User: What surface of Nse1, the fission yeast protein non-structural maintenance of chromosomes element 1, does this antibody Fv cover?

Target: MEKERQDGLSDKHKFILQYIMCRTAGVDNEQVRELVQEQYGETATVEDVINELNNSLHNFDFKIKRVQDQLDGRLTLHFQNLSGDPVSQMATPYPPVQIELMRKIIEWIMKCDDYQYSLTTLQIQKLSRKEMGLAPSVIESHLHTFERDGWLRQREGIWTFTNHALAELDAYLHNEYESNLYECNACREIVIAGYVCDCGYCLHVYCCKHLAHVNCINCNTPWANATVIGRW

Starting Fv: VH: QVQLQQSGPRLVRPSQTLSLTCAISGDRVSDDSYAWSWIRQSPSRGLEWLGRTYYRSKWYDDYAVSVKSRITVNPDTSRNQFTLQLNSVTPEDTALYYCARDQGIAAAFLYYFDYWGQGTLVTVSS VL: QSALTQPASVSGSPGQSITISCTGTSSDVGGYNYVSWYQQHPDKAPKVLLYEVSNRPSGVSSRFSGSKSGNTASLTISGLQAEDQADYHCSSWTTSSTYVFGGGTKLTVL

Advisor: The heavy chain covers a polar stretch around target Asn55 and Lys63 and a charged patch around Asp170 and Arg188. The light chain meets target His210 and Leu211. All structures and binding changes here come from a computational model that judges predicted interfaces, with nothing measured. Numbering is sequential along each chain; antibody residues are marked heavy or light, and the rest are the target's.

User: What does heavy S33Q do in the first trial? This CDR-H1 serine only grazes Lys63 and Arg66.

Advisor: It ranks level with the start, which remains the incumbent. Glutamine lies against Lys65 and Arg66 and hydrogen-bonds to the Arg66 backbone, but the extra reach brings no evident benefit.

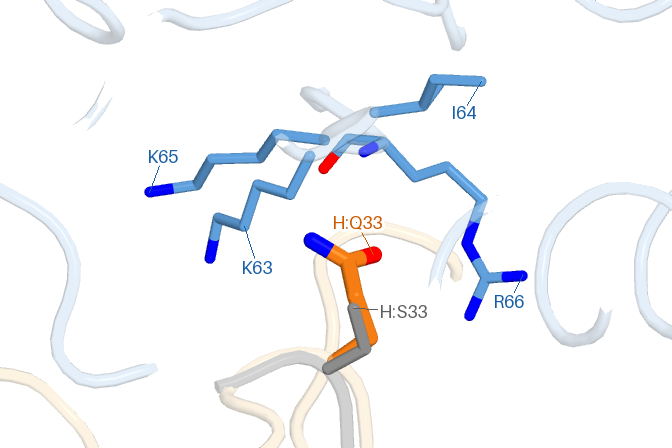
Heavy S33Q near Lys65 and Arg66, with the old side chain gray, the new one orange and target residues blue. The close-ups each come from a single predicted structure, whose polar contacts are dashed; the discussion ignores those that don't recur across predictions.

User: What about heavy A106T with light Y34F and W93Y? Heavy Ala106 has no stable contact, light Tyr34 rests on His210, and light Trp93 brushes Leu211.

Advisor: The combination outperforms the start in silico and becomes the incumbent. Light Phe34 touches both His210 and Leu211, while the other new residues find no lasting partner. Dropping the hydroxyl may suit the nonpolar leucine, though no change is tested separately.

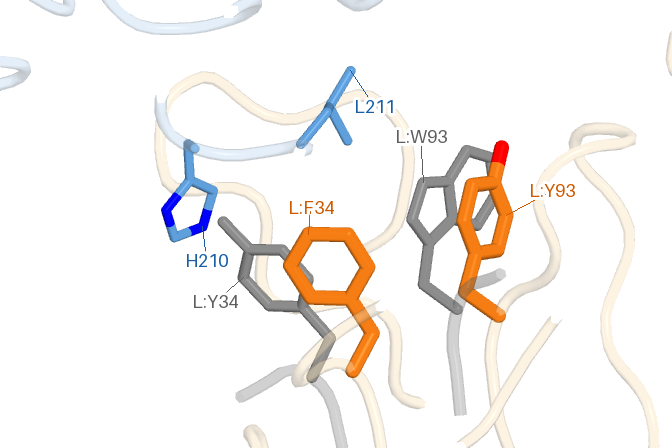
Light Y34F and W93Y beside His210 and Leu211.

User: Heavy Phe109 in CDR-H3 sits against Gln68, Tyr206, Cys207 and His210. How does F109N fare?

Advisor: It ranks lower, so phenylalanine stays. Asparagine only skims Arg66, the antibody shifts, and light Phe34 loses Leu211. A small amide probably cannot replace a ring that spans several target side chains.

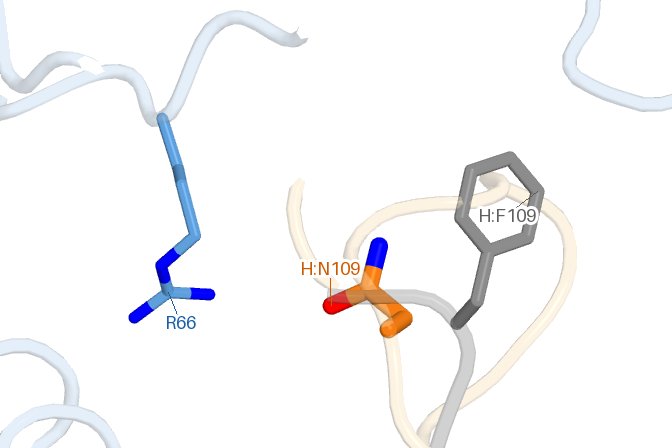
Heavy F109N near Arg66, with the old binder laid onto the new pose.

User: And heavy A107P, where alanine touches Gln68?

Advisor: The ranking hardly moves, and the incumbent stands. Proline settles against Arg66 and Leu75 instead, apparently an even trade.

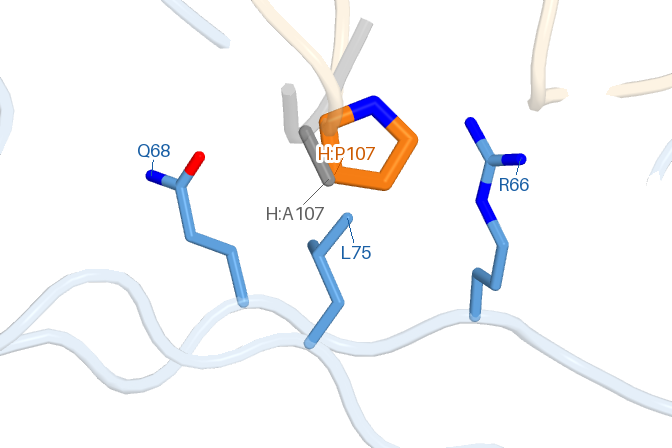
Heavy A107P among Arg66, Gln68 and Leu75.

User: Suppose heavy S57R comes with heavy T106D. The CDR-H2 serine hydrogen-bonds to Asp170 and touches His174; the threonine has no regular partner.

Advisor: That is a tie, and neither is kept. Arginine forms a salt bridge with Asp170 and a hydrogen bond to His174, while aspartate pairs with Arg66. The cost of pulling these charges from water may offset their pairing.

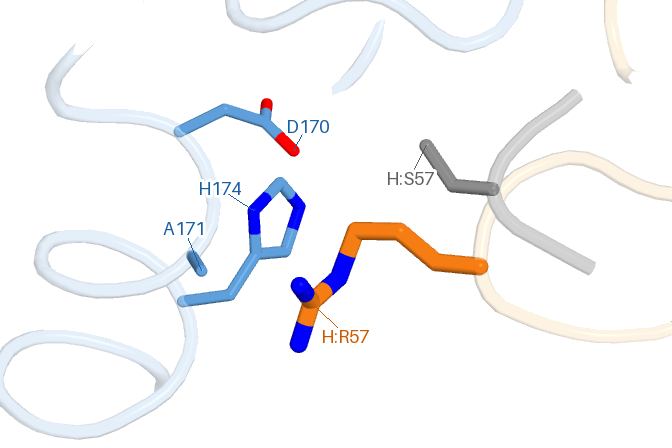
Heavy S57R with Asp170 and His174.

User: How about heavy D31S, heavy Q103R and light R56K? Heavy Asp31 just reaches Asn51, and the other two hold no target contact.

Advisor: This set ranks higher and is carried forward. Heavy Ser31 hydrogen-bonds to Asn51, heavy Arg103 forms a salt bridge with Asp48, and light Lys56 remains unengaged. Heavy Asp27 and Tyr34 also gain hydrogen bonds to Asn51 and Asp48, respectively. Removing a negative charge and adding a positive one plausibly suits this acidic helix, but the credit belongs to the set.

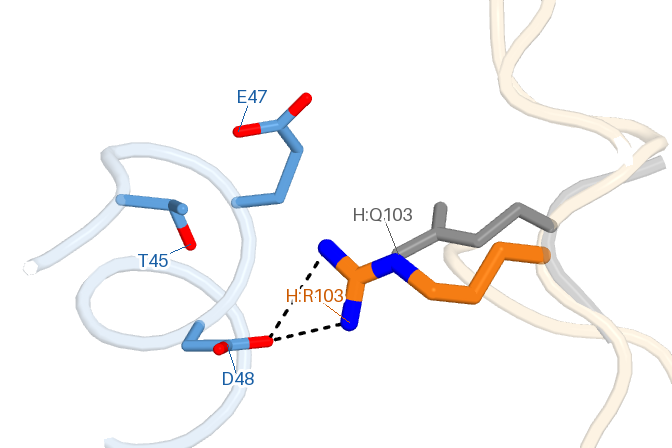
Heavy Q103R near Thr45, Glu47 and Asp48.

User: What if heavy S57R is paired with heavy T106A? The serine still meets Asp170 and His174, and the threonine is still free.

Advisor: The result is about even, leaving the incumbent in place. Arginine again bridges to Asp170, and alanine touches Cys187. Lost hydrogen bonds, from heavy Tyr34 to Asp48 and heavy Tyr60 to Glu183, may cancel those gains.

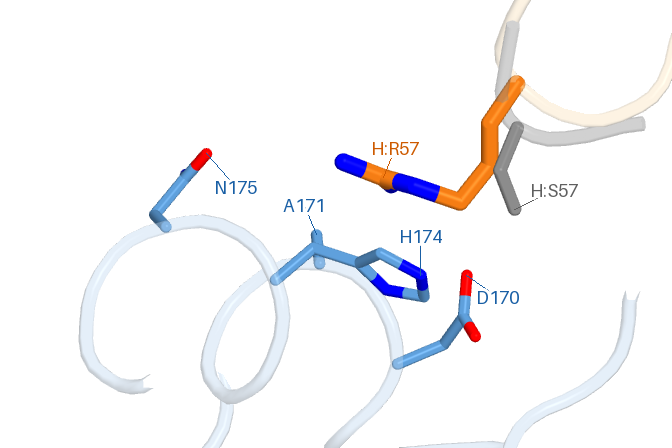
Heavy S57R beside Asp170, His174 and Asn175.

User: Heavy Ser33 now leans on Asn51, and heavy Ala107 on Gln68. What do S33Y and A107P do together?

Advisor: They rank alongside the incumbent and are set aside. Tyrosine contacts Glu47, Ile50 and Arg66 and hydrogen-bonds to the Ile64 backbone, while proline stays on Gln68. These contacts do not explain the lack of gain.

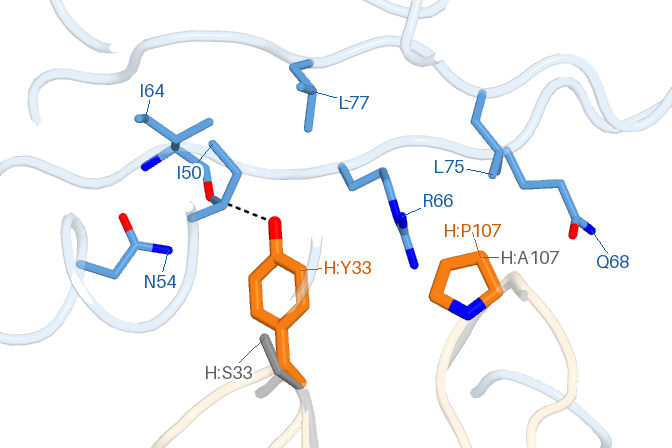
Heavy S33Y and A107P near Ile50, Ile64, Arg66 and Gln68.

User: And heavy S33E, S57R and T106A? The first serine touches Asn51, the second Asp170 and His174, and the threonine nothing consistently.

Advisor: No real difference emerges, so the incumbent holds. Arginine pairs with Asp170, glutamate scarcely reaches Arg66, and alanine has no partner. Heavy Arg103 loses Asp48, so one salt bridge may simply replace another.

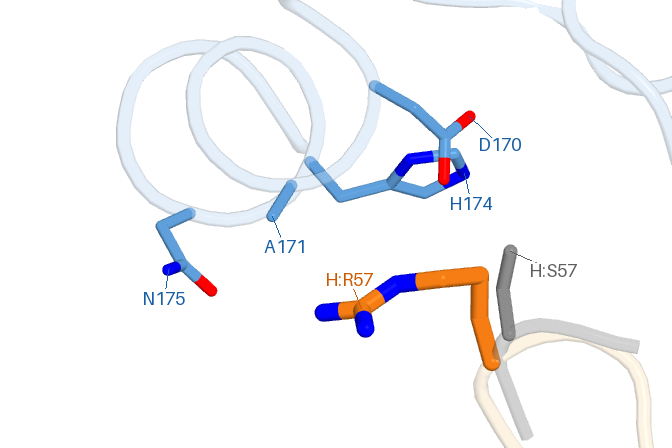
Heavy S57R near Asp170, Ala171 and His174.

User: Consider heavy Y34K, S57Y and A108W. The tyrosine hydrogen-bonds to Asp48 and rests on Asn51, the serine meets Asp170 and His174, and the alanine grazes Glu47 and Arg66.

Advisor: This design underperforms in silico and is dropped. Lysine hydrogen-bonds to Asn51, the new tyrosine to Glu183 and tryptophan to Glu47. However, the antibody moves, the old hydrogen bonds to Asp48 and Asp170 go, and heavy Asp27, Ser31 and Ser33 lose contacts with Asn51. Added bulk may dislodge that network, though no single change can be blamed.

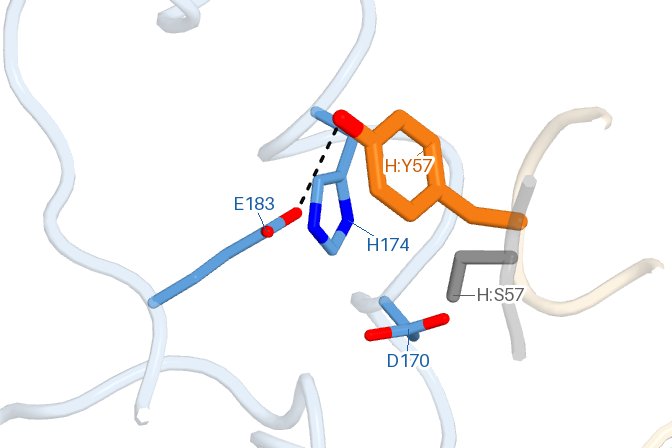
Heavy S57Y with Asp170, His174 and Glu183.

User: What of heavy S33Y, S57R and A107P, replacing the residues on Asn51, on Asp170 and His174, and on Gln68?

Advisor: They roughly match the incumbent, which stays. Tyrosine spreads over Glu47, Ile50, Asn51 and Arg66, and proline keeps Gln68. Arginine hydrogen-bonds to His174 without pairing with Asp170, which may limit the benefit.

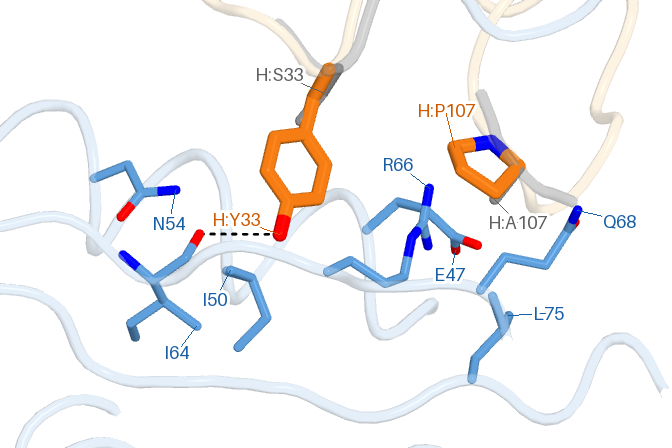
Heavy S33Y and A107P around Glu47, Ile50, Arg66 and Gln68.

User: And just heavy S57R and A107P, starting from those same contacts with Asp170, His174 and Gln68?

Advisor: The pair ranks higher and becomes the incumbent. Arginine engages both Asp170 and His174, while proline lies against Arg66 and Leu75. Proline alone ties on an earlier incumbent, and arginine ties in its other combinations, so the gain seems to depend on context. Only heavy Tyr33 distinguishes the previous trial, suggesting that its ring interferes, perhaps by competing with proline for Arg66.

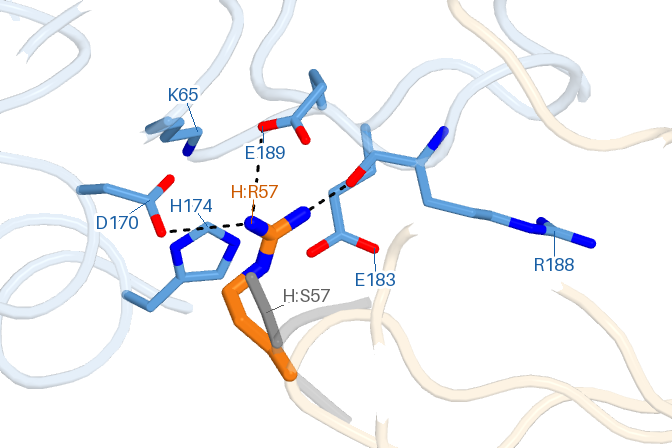
Heavy S57R among Asp170, His174, Glu183 and Arg188.

User: Heavy Phe109 now contacts His210 and Leu211. What happens with F109Y?

Advisor: Its rank is essentially unchanged, and phenylalanine is retained. Tyrosine keeps His210 and hydrogen-bonds to Gln68, while heavy Arg57 loses its salt bridge. Given the asparagine result, the aromatic ring is probably what matters.

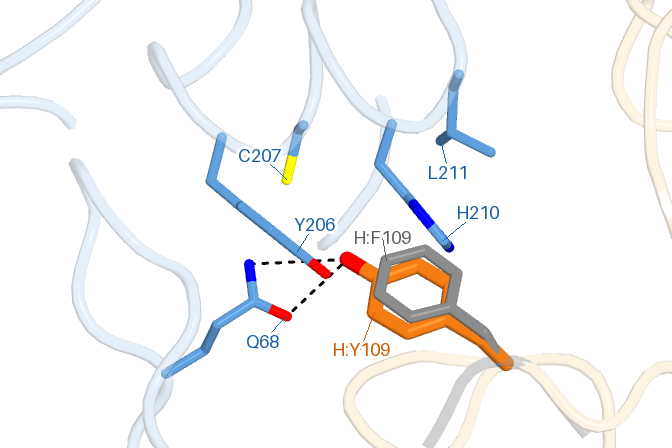
Heavy F109Y near Gln68, His210 and Leu211.

User: How do heavy S33Y and T106A fare, with the serine on Asn51 and the threonine now on Cys187?

Advisor: They draw level and are not adopted. Tyrosine meets Glu47, Ile50 and Arg66, and alanine keeps Cys187, suggesting that this contact does not need threonine.

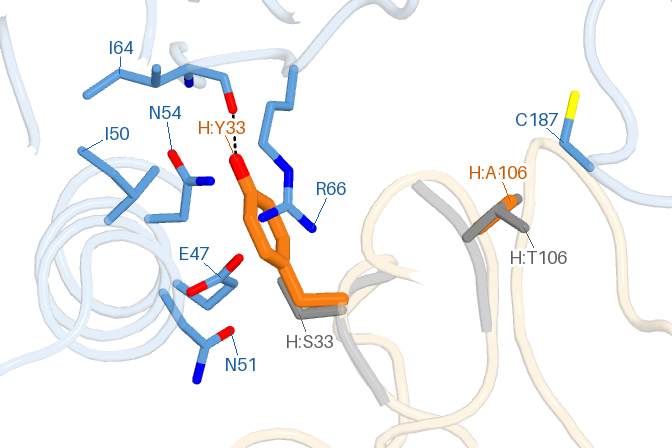
Heavy S33Y and T106A with Glu47, Ile50, Arg66 and Cys187.

User: Which design is best overall?

Advisor: The incumbent, carrying heavy D31S, S57R, Q103R, A106T and A107P with light Y34F, R56K and W93Y. It ranks far higher than the start, and its interface is predicted with confidence.

Final Fv: VH: QVQLQQSGPRLVRPSQTLSLTCAISGDRVSSDSYAWSWIRQSPSRGLEWLGRTYYRRKWYDDYAVSVKSRITVNPDTSRNQFTLQLNSVTPEDTALYYCARDRGITPAFLYYFDYWGQGTLVTVSS VL: QSALTQPASVSGSPGQSITISCTGTSSDVGGYNFVSWYQQHPDKAPKVLLYEVSNKPSGVSSRFSGSKSGNTASLTISGLQAEDQADYHCSSYTTSSTYVFGGGTKLTVL

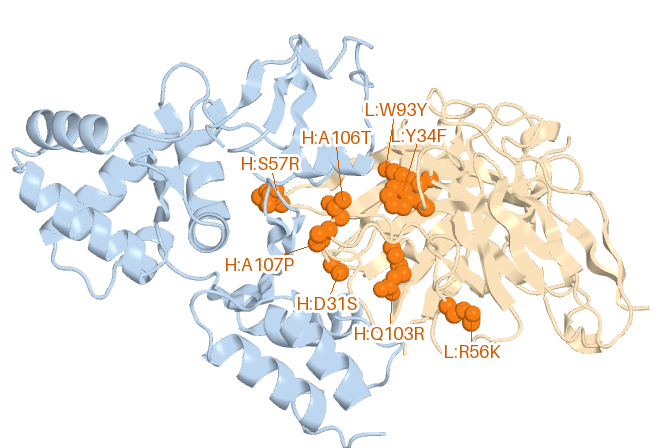
The final complex, with the target pale blue, the binder pale orange and side chains that differ from the start as orange spheres.

User: So what does this target want from a binder?

Advisor: The predictions favor hydrogen-bonding side chains at heavy 27, 31 and 34 along the helix bearing Asp48 and Asn51, with heavy Arg103 facing Glu47 and Asp48. Heavy Asp32 pairs with Lys63, heavy Arg57 pairs with Asp170, and heavy Tyr54, Arg56 and Tyr60 surround Arg188. For packing, they favor proline at heavy 107 against Arg66 and Leu75, and aromatic rings at heavy 109, light 32 and light 34 around Leu211. The adopted changes earn their support only in combinations.

Larger side chains at heavy 33 bring no predicted gain, and heavy 106 appears tolerant. The things to avoid are a small polar residue in place of the heavy 109 ring and bulky combinations that pull CDR-H1 away from Asn51.